Substitutions in a minibinder against an Eggerthellaceae tail assembly chaperone

Target, the tail assembly chaperone: MAKIIAFGKLFEPLDIELGDETVHARIDLRDSSVNKNWELLRSSREKMEAIQEAGKALESACGPEADKIAKDMADLMRPAICGAIGEQSYLEILVACGDGEPVQPEEANMVMALVFSEIEVAIIDRIKAFKDHKAAHYLKEIANAQPEPHKA

Starting binder: MSDEADEILELLDKNSDYYKELKKMVRKVEKNNSSKARFKLFLLLFRFQSELYERAADYIDDGDDDGGDEDEAEYREKLAYLNKFLKWVFKRA

Predicted structure:
Amino acid sequence: MAKIIAFGKLFEPLDIELGDETVHARIDLRDSSVNKNWELLRSSREKMEAIQEAGKALESACGPEADKIAKDMADLMRPAICGAIGEQSYLEILVACGDGEPVQPEEANMVMALVFSEIEVAIIDRIKAFKDHKAAHYLKEIANAQPEPHKA
Amino acid sequence: MSDEADEILELLDKNSDYYKELKKMVRKVEKNNSSKARFKLFLLLFRFQSELYERAADYIDDGDDDGGDEDEAEYREKLAYLNKFLKWVFKRA
Repeated sequence: MAKIIAFGKLFEPLDIELGDETVHARIDLRDSSVNKNWELLRSSREKMEAIQEAGKALESACGPEADKIAKDMADLMRPAICGAIGEQSYLEILVACGDGEPVQPEEANMVMALVFSEIEVAIIDRIKAFKDHKAAHYLKEIANAQPEPHKA
Repeated sequence: MSDEADEILELLDKNSDYYKELKKMVRKVEKNNSSKARFKLFLLLFRFQSELYERAADYIDDGDDDGGDEDEAEYREKLAYLNKFLKWVFKRA
């Protein structure tokens, strides 16, 4: 089995600037968490795509249907965001969006969509770095080089 | 419209239905920054993110390094521009 050497932080900082406030979150990129968080993001995005298609078909509809779609989208993003940055950071974003009191999740959908996307980028980068490191380590072993100390 | 929004729109495929609809929604938000207009823009941006994400997810799942590296690089570039665009929208909200 190829040896895995961690290259980056186990948590990546994510600073969310909201007016004069900044929420200092961190993205959980630990090996024990990253695949679970990736699957949450994928599952949530697939479900949001289905809702978006239904919402687009009802584009002329207003009021209750638009409100329901906004709430459903927020409800789908919440587990994936909370899994990656924690529930406390999620709540802090809602509070920062409101003038000291949390807004409803659906009122922060644009902020949360950005957060969701930054988490996706961070996880993709981590998985790519793991694949690149694994390939480089394997090629080192084949080239008959003595095993390096735990850093390549 | 700010220089940032113009630059981002110029980088999108002008022949796609996404470009025309996105440009229309940006103009609506600039003229009337209502919660309804911002929500419709959010849905459109989310759909665009989903298409970019799907290409990046194929790279991760398939493990095809040569083809995946080129698609992943394009995804990162377009996502960076989209995130810049989302930040522009935040500043107006």

All structures and changes in binding described here were predicted, not measured.

Step 1. The starting binder, which had no reliable placement on the target, received p.Arg38Trp, p.Phe46Lys, p.Ser50Gln and p.Glu72Asp. In our computational screen, these substitutions were predicted to weaken binding, and the start remained the current lead. Placement stayed uncertain, so contacts offered no explanation.

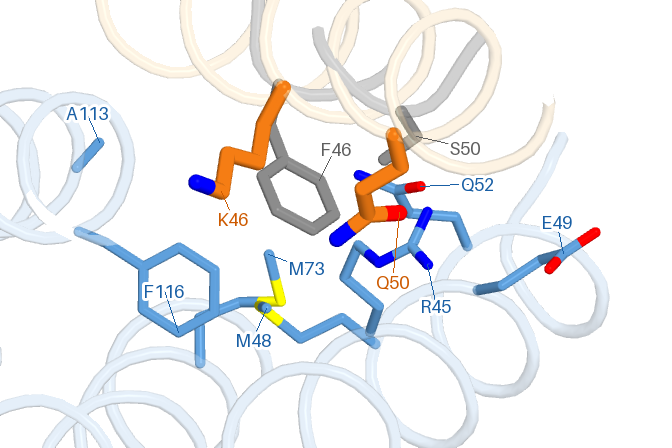
Binder p.Phe46Lys and p.Ser50Gln (old side chains gray, new orange), with target Arg45, Met48, Glu49 and Gln52 (blue). Here and below, any dashes link polar atoms that lie close in one sampled model; some don't hold up in repeat predictions, and the text doesn't count them.

Step 2. Helix 3 received p.Lys40Pro and p.Arg47Ile, at positions without assignable contacts. Applied to the current lead, the pair was predicted to disfavor binding and was dropped. No dependable complex emerged, although proline may have disrupted the helix.

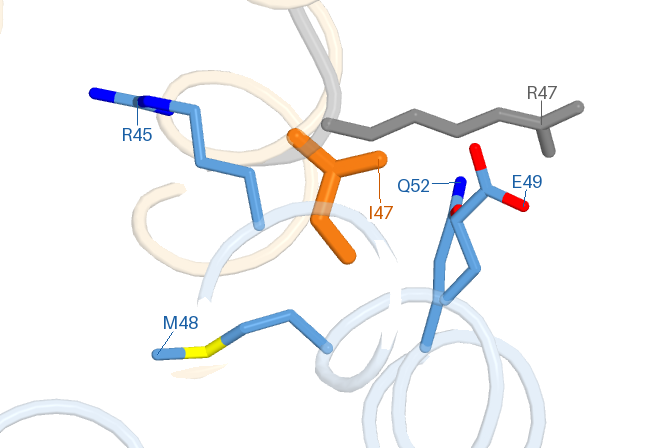
Binder p.Arg47Ile with target Arg45, Glu49 and Gln52, the old binder superposed on the new pose.

Step 3. The same unplaced binder received p.Phe39Asp and p.Arg47Asn. Against the current lead, predicted binding was weaker, and neither was kept. The complex was again too uncertain to interpret.

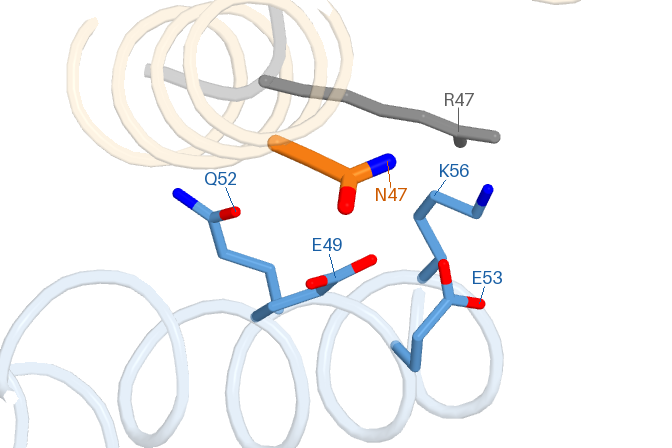
Binder p.Arg47Asn with target Glu49, Gln52, Glu53 and Lys56.

Step 4. The single substitution p.Tyr53Ile replaced a helix 3 residue with no established partners. It was a probable large improvement and became the current lead. The binder now adopted a defined position, with Ile53 against target Arg45, Glu120 and Ile124. The smaller hydrophobic side chain presumably fitted where tyrosine could not, letting the helix settle.

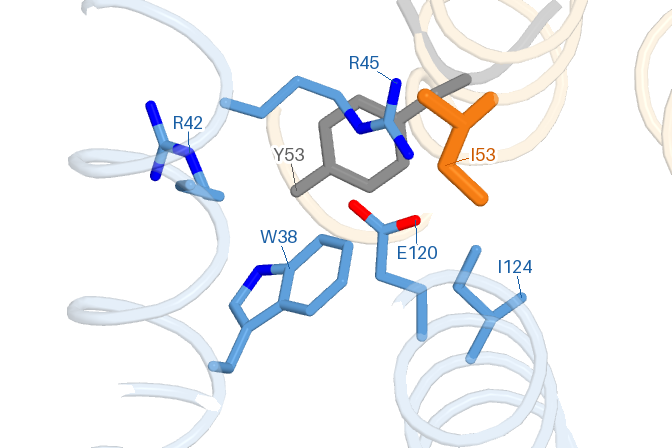
Binder p.Tyr53Ile with target Arg45, Glu120 and Ile124.

Step 5. This step combined p.Phe42His, p.Leu43Asn, p.Phe46Trp and p.Phe90Val. Phe42 had touched target Met73, Met77, Asn109, Met110 and Ala113, and the Leu43 backbone had hydrogen-bonded to target Gln52. Phe46 had lain around target Met48 and Met73, and Phe90 against target Leu18, Met110, Val111 and Leu114. The variant was predicted to underperform the current lead and was discarded. His42 kept only target Met110, Val90 kept Met110 and Val111, and Trp46 reached target Ala113 and Phe116. Reduced hydrophobic coverage was a plausible cause, though no substitution was isolated.

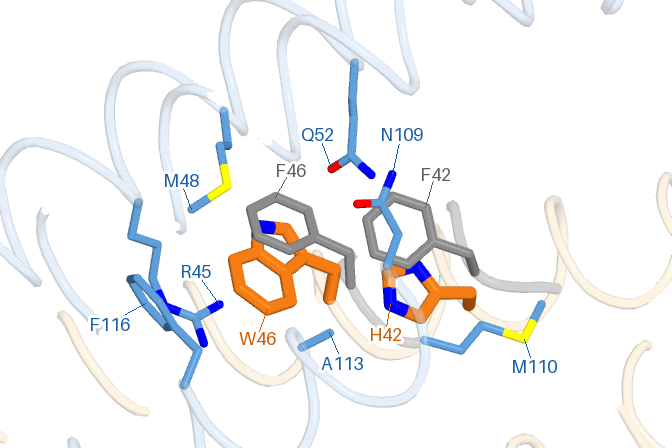
Binder p.Phe46Trp and p.Phe42His with target Met48, Met110, Ala113 and Phe116.

Step 6. Next, p.Leu43Asn alone replaced the leucine whose backbone bonded to target Gln52. Engineered into the current lead, it loosened modelled binding and was rejected. Asn43 touched target Gln52 and Leu58 without that hydrogen bond, and binder Lys40 lost its bond to target Glu59. Asparagine, more polar and less helix-favoring than leucine, may have unsettled this segment.

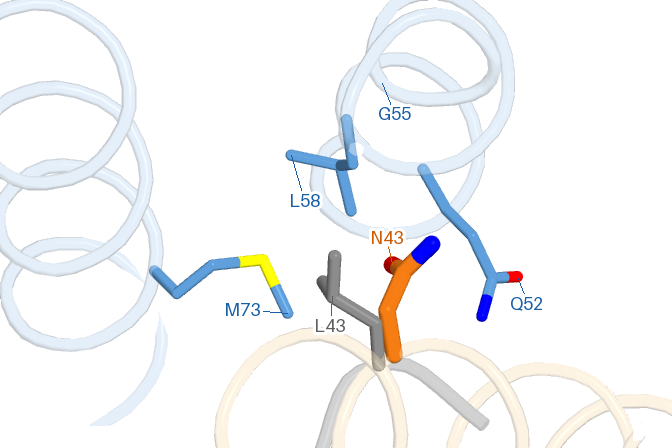
Binder p.Leu43Asn with target Gln52, Gly55 and Leu58.

Step 7. The substitutions were p.Lys40Arg, p.Phe42Tyr, p.Gln49Val and p.Tyr59Asn. Lys40 and Gln49 had hydrogen-bonded to the target backbone at Glu59 and Ala113, respectively. Phe42 had occupied the target's methionine-rich patch, and Tyr59 had rested on target Lys128 and Lys131. In our screen, the set was predicted to weaken binding greatly and was abandoned. The binder no longer docked reliably. A buried hydroxyl at position 42 or the loss of the Gln49 amide could have contributed.

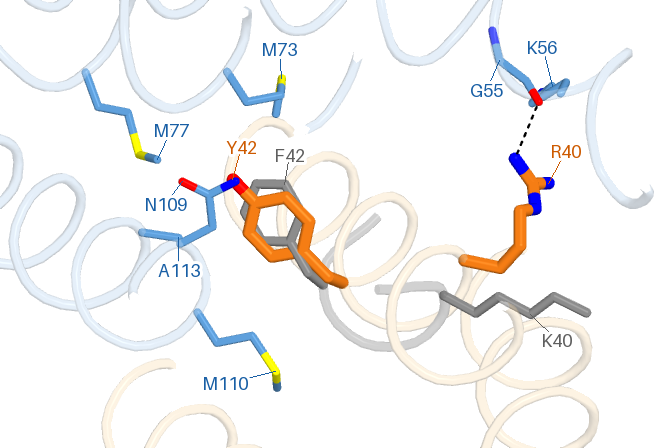
Binder p.Phe42Tyr and p.Lys40Arg with target Lys56, Met73, Met77 and Met110.

Step 8. This step introduced p.Lys36Met, p.Phe46Tyr, p.Glu54Asp and p.Gly63Gln. Phe46 had contacted target Arg45, Met48, Glu49, Gln52 and Met73, Glu54 had sat near like-charged target Glu49, and the others had lacked stable partners. Applied to the current lead, the set was computed to be binding-neutral and was not retained. Tyr46 kept most of the ring's contacts, Met36 met target Ala66, and Asp54 formed a salt bridge with target Arg42. Binder Asp61 lost its own bridge to that arginine, so gains and losses may have cancelled.

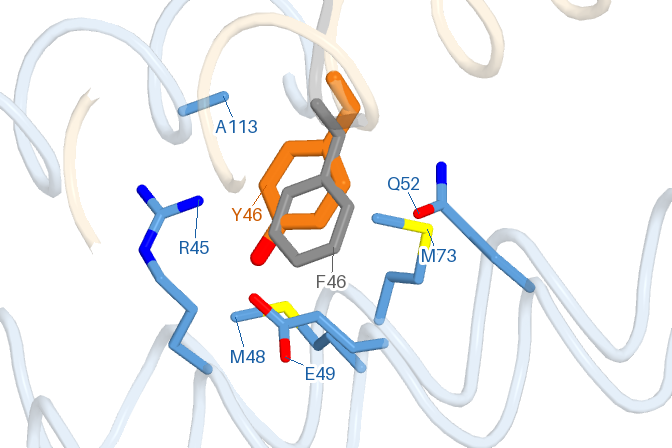
Binder p.Phe46Tyr with target Arg45, Met48, Gln52 and Met73.

Step 9. The binder received p.Leu41Met, p.Tyr59Ser, p.Asp61Ile and p.Leu79Phe. On the target, Leu41 had touched Met110, Tyr59 had engaged Lys128 and Lys131, Asp61 had bonded to Trp38 and Arg42, and Leu79 had met Val121. Relative to the current lead, predicted binding was weaker, and the set was dropped. Met41 and Ser59 held no lasting contacts, Phe79 stayed on target Val121, and Ile61 lay against target Trp38, Ile124 and Ile127. The new packing apparently did not repay the lost interactions.

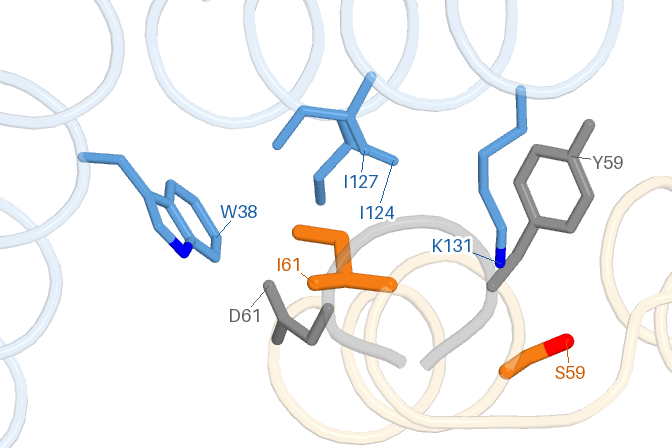
Binder p.Asp61Ile and p.Tyr59Ser with target Trp38, Ile127 and Lys131, the old binder superposed on the new pose.

Step 10. This step combined p.Ser35Lys, p.Ala56Leu, p.Phe85Ala and p.Phe90Asn. Ser35 and Phe85 had lacked stable partners, Ala56 had grazed target Ile124, and Phe90 had covered the hydrophobic surface around target Val111. The set was a probable improvement and was carried forward. Leu56 still only brushed target Ile124, and Asn90 kept just target Val111. Elsewhere, binder Glu72 gained a salt bridge to target Lys128, and Gln49 reached target Arg45. The substituted residues' contacts did not explain the gain, which may have reflected a shift of the binder.

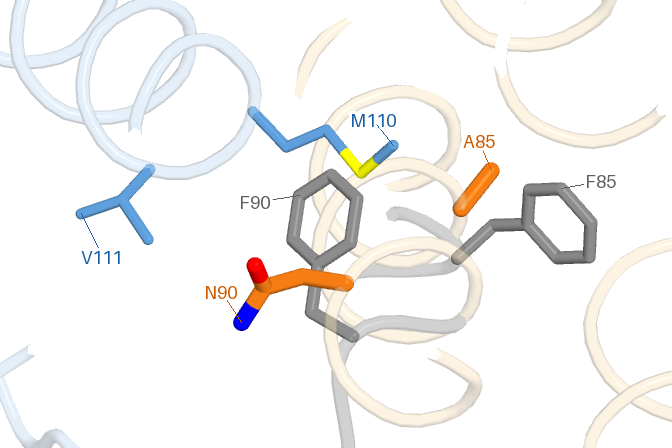
Binder p.Phe90Asn and p.Phe85Ala with target Met110 and Val111, the old binder superposed on the new pose.

Step 11. The substitution p.Phe42Asp replaced a ring touching target Met73, Asn109, Met110 and Ala113. This binder was predicted to underperform the current lead and was set aside. Asp42 reached only target Met110. A short, charged side chain probably filled this largely nonpolar patch poorly and was costly to strip of water.

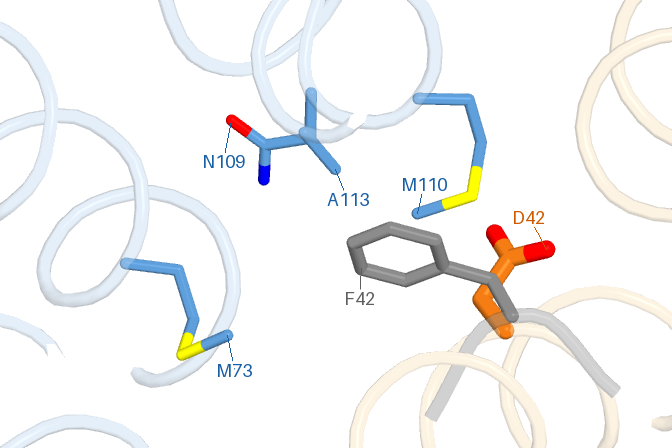
Binder p.Phe42Asp with target Met73, Asn109, Met110 and Ala113.

Step 12. In helix 4, p.Arg76Ser replaced an arginine salt-bridged to target Asp125. Engineered into the current lead, it preserved predicted binding but was not adopted. Ser76 had no persistent partner, suggesting that the bridge contributed little, as is common when water competes for the charges.

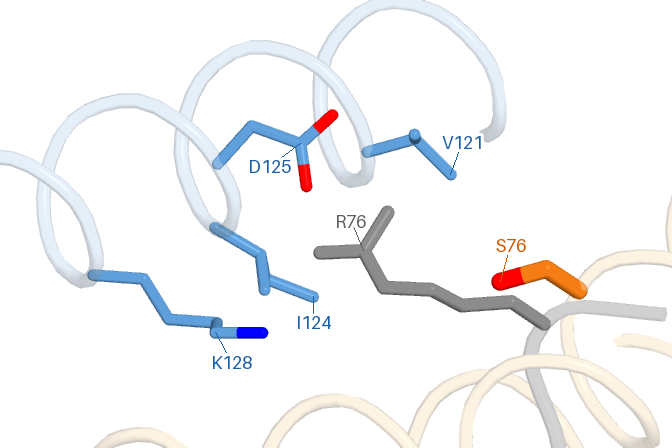
Binder p.Arg76Ser with target Val121, Asp125 and Lys128.

Step 13. Late in helix 3, p.Ile60Ala was paired with p.Asp61Tyr. Ile60 had touched target Ile124 and Ile127, while Asp61 by now had no stable contact. In our screen, the pair was predicted to strengthen binding and was kept. Tyr61 hydrogen-bonded to target Trp38 and, through its backbone, to Lys131. Both new residues touched target Ile127, and binder Ala57 reached target Ile124. Tyrosine's mix of packing and hydrogen bonding may have suited this site, with alanine making room, but their effects were not separated.

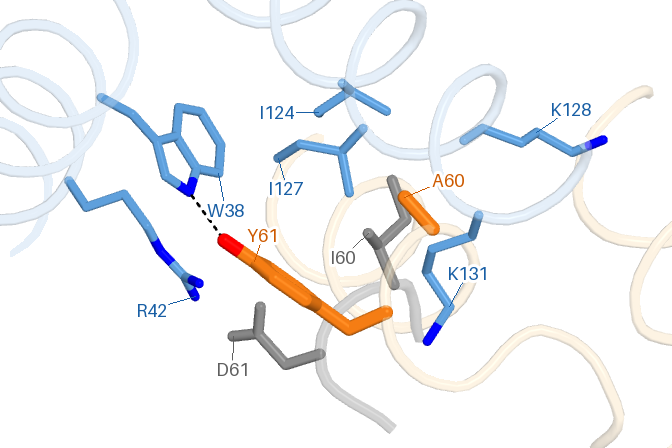
Binder p.Ile60Ala and p.Asp61Tyr with target Trp38, Ile124, Ile127 and Lys131.

Step 14. The substitutions were p.Ser34Thr, p.Phe46Ile, p.Leu86Ile and p.Val89Ala. Loop residue Ser34 had lacked a stable partner, and Phe46 had spanned target Arg45, Met48, Glu49, Gln52 and Met73. Leu86 and Val89 had shared target Met110, with Leu86 also reaching Ala113 and Leu114. Applied to the current lead, the set was computed to favor binding and was adopted. Ile46 retained target Met48 and Gln52, while Ile86 and Ala89 touched target Met110. Binder Leu43 and Leu45 gained target Gly55 and Met110, respectively. Reduced bulk may have eased the fit, although the contacts alone did not establish why.

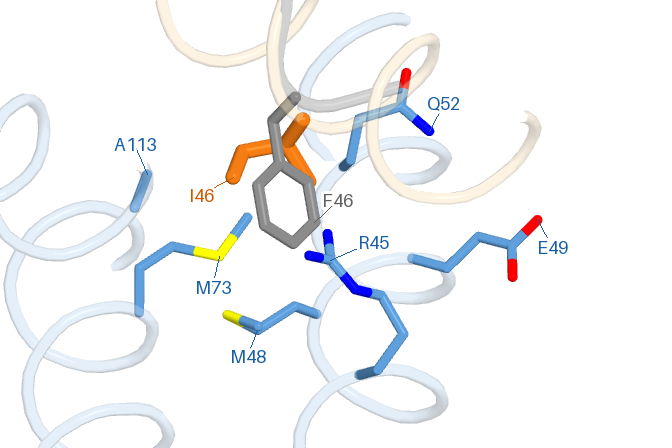
Binder p.Phe46Ile with target Met48, Gln52 and Met73.

Step 15. The substitution p.Arg47Lys altered a residue lying against target Gln52 and near like-charged Lys56. Compared with the current lead, predicted binding was equivalent, and arginine stayed. Lys47 still touched target Gln52, so either long, basic side chain seemed adequate.

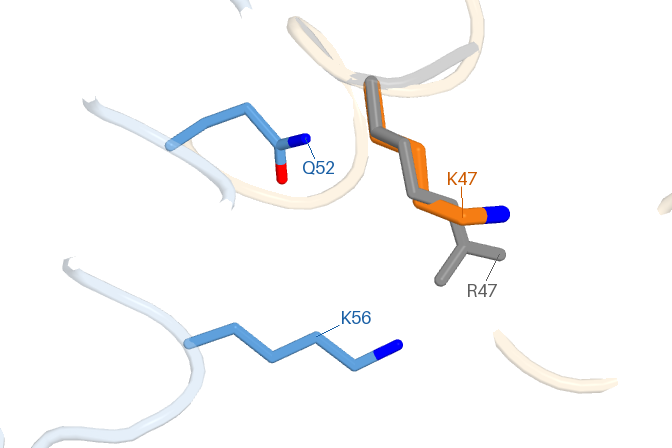
Binder p.Arg47Lys with target Gln52 and Lys56.

Step 16. This step combined p.Glu21Ser, p.Gln49Lys, p.Ala57Ser and p.Asp69Thr. Gln49 had hydrogen-bonded to target Arg45, Ser117 and the Ala113 backbone, and Ala57 had touched target Trp38 and Ile124. Glu21 and Asp69 had only grazed target Lys56 and Lys128, respectively. The set was a probable severe impairment and was rejected. Ser57 kept its neighbors, and Lys49 still bonded to target Ala113 and Ser117 but lost Arg45. Repulsion from that arginine, or a polar serine on a nonpolar surface, may have been responsible.

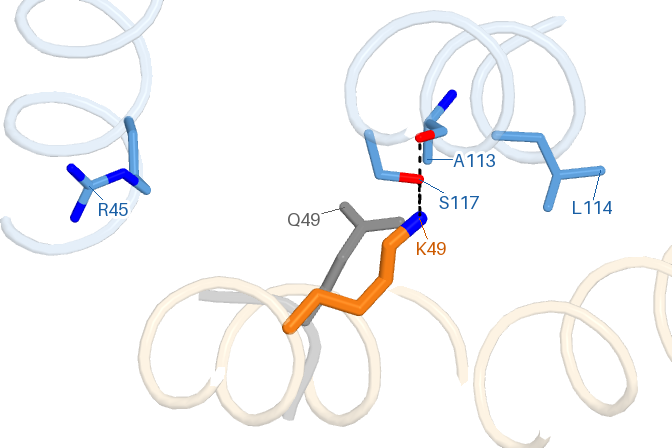
Binder p.Gln49Lys with target Arg45, Ala113 and Ser117.

The best design was that of step 14, which also carried the substitutions of steps 4, 10 and 13. Its interface was confidently modelled, and its predicted binding far exceeded that of the start.

Final binder: MSDEADEILELLDKNSDYYKELKKMVRKVEKNNTKKARFKLFLLLIRFQSELIERLADYAYDGDDDGGDEDEAEYREKLAYLNKAIKWANKRA

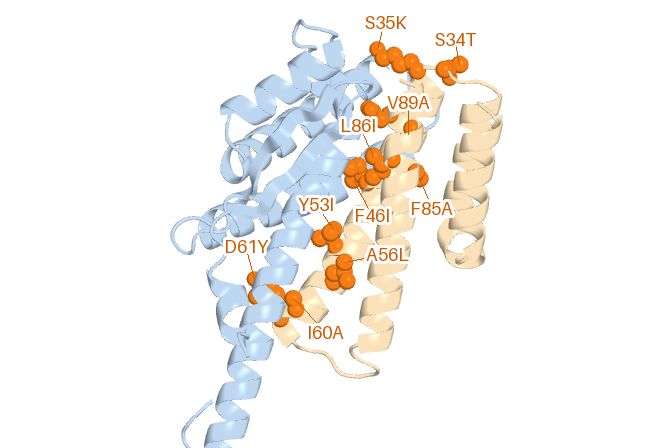
The final complex, with the target pale blue, the binder pale orange and side chains differing from the start as orange spheres.

Overall, the predictions favored an interface carried by binder helix 3, with helix 4 covering target Met110, Val111 and Leu114. Single substitutions supported three hydrophobic residues: Ile53 beside target Glu120, Phe42 on target Met73 and Met110, and Leu43 against target Gln52. Grouped substitutions suggested, less firmly, a neutral hydrogen-bonding Gln49 between target Arg45 and Ser117, a compact hydrophobic Ile46, and small residues at 57 and 60 alongside Tyr61 at target Trp38. The binder tolerated lysine at 47 and loss of the Arg76 salt bridge. The predictions disfavored tyrosine at 53, aspartate at 42 and asparagine at 43. Histidine or tyrosine at 42, valine or lysine at 49, and small polar replacements for Tyr59 appeared only in combinations predicted to bind more weakly.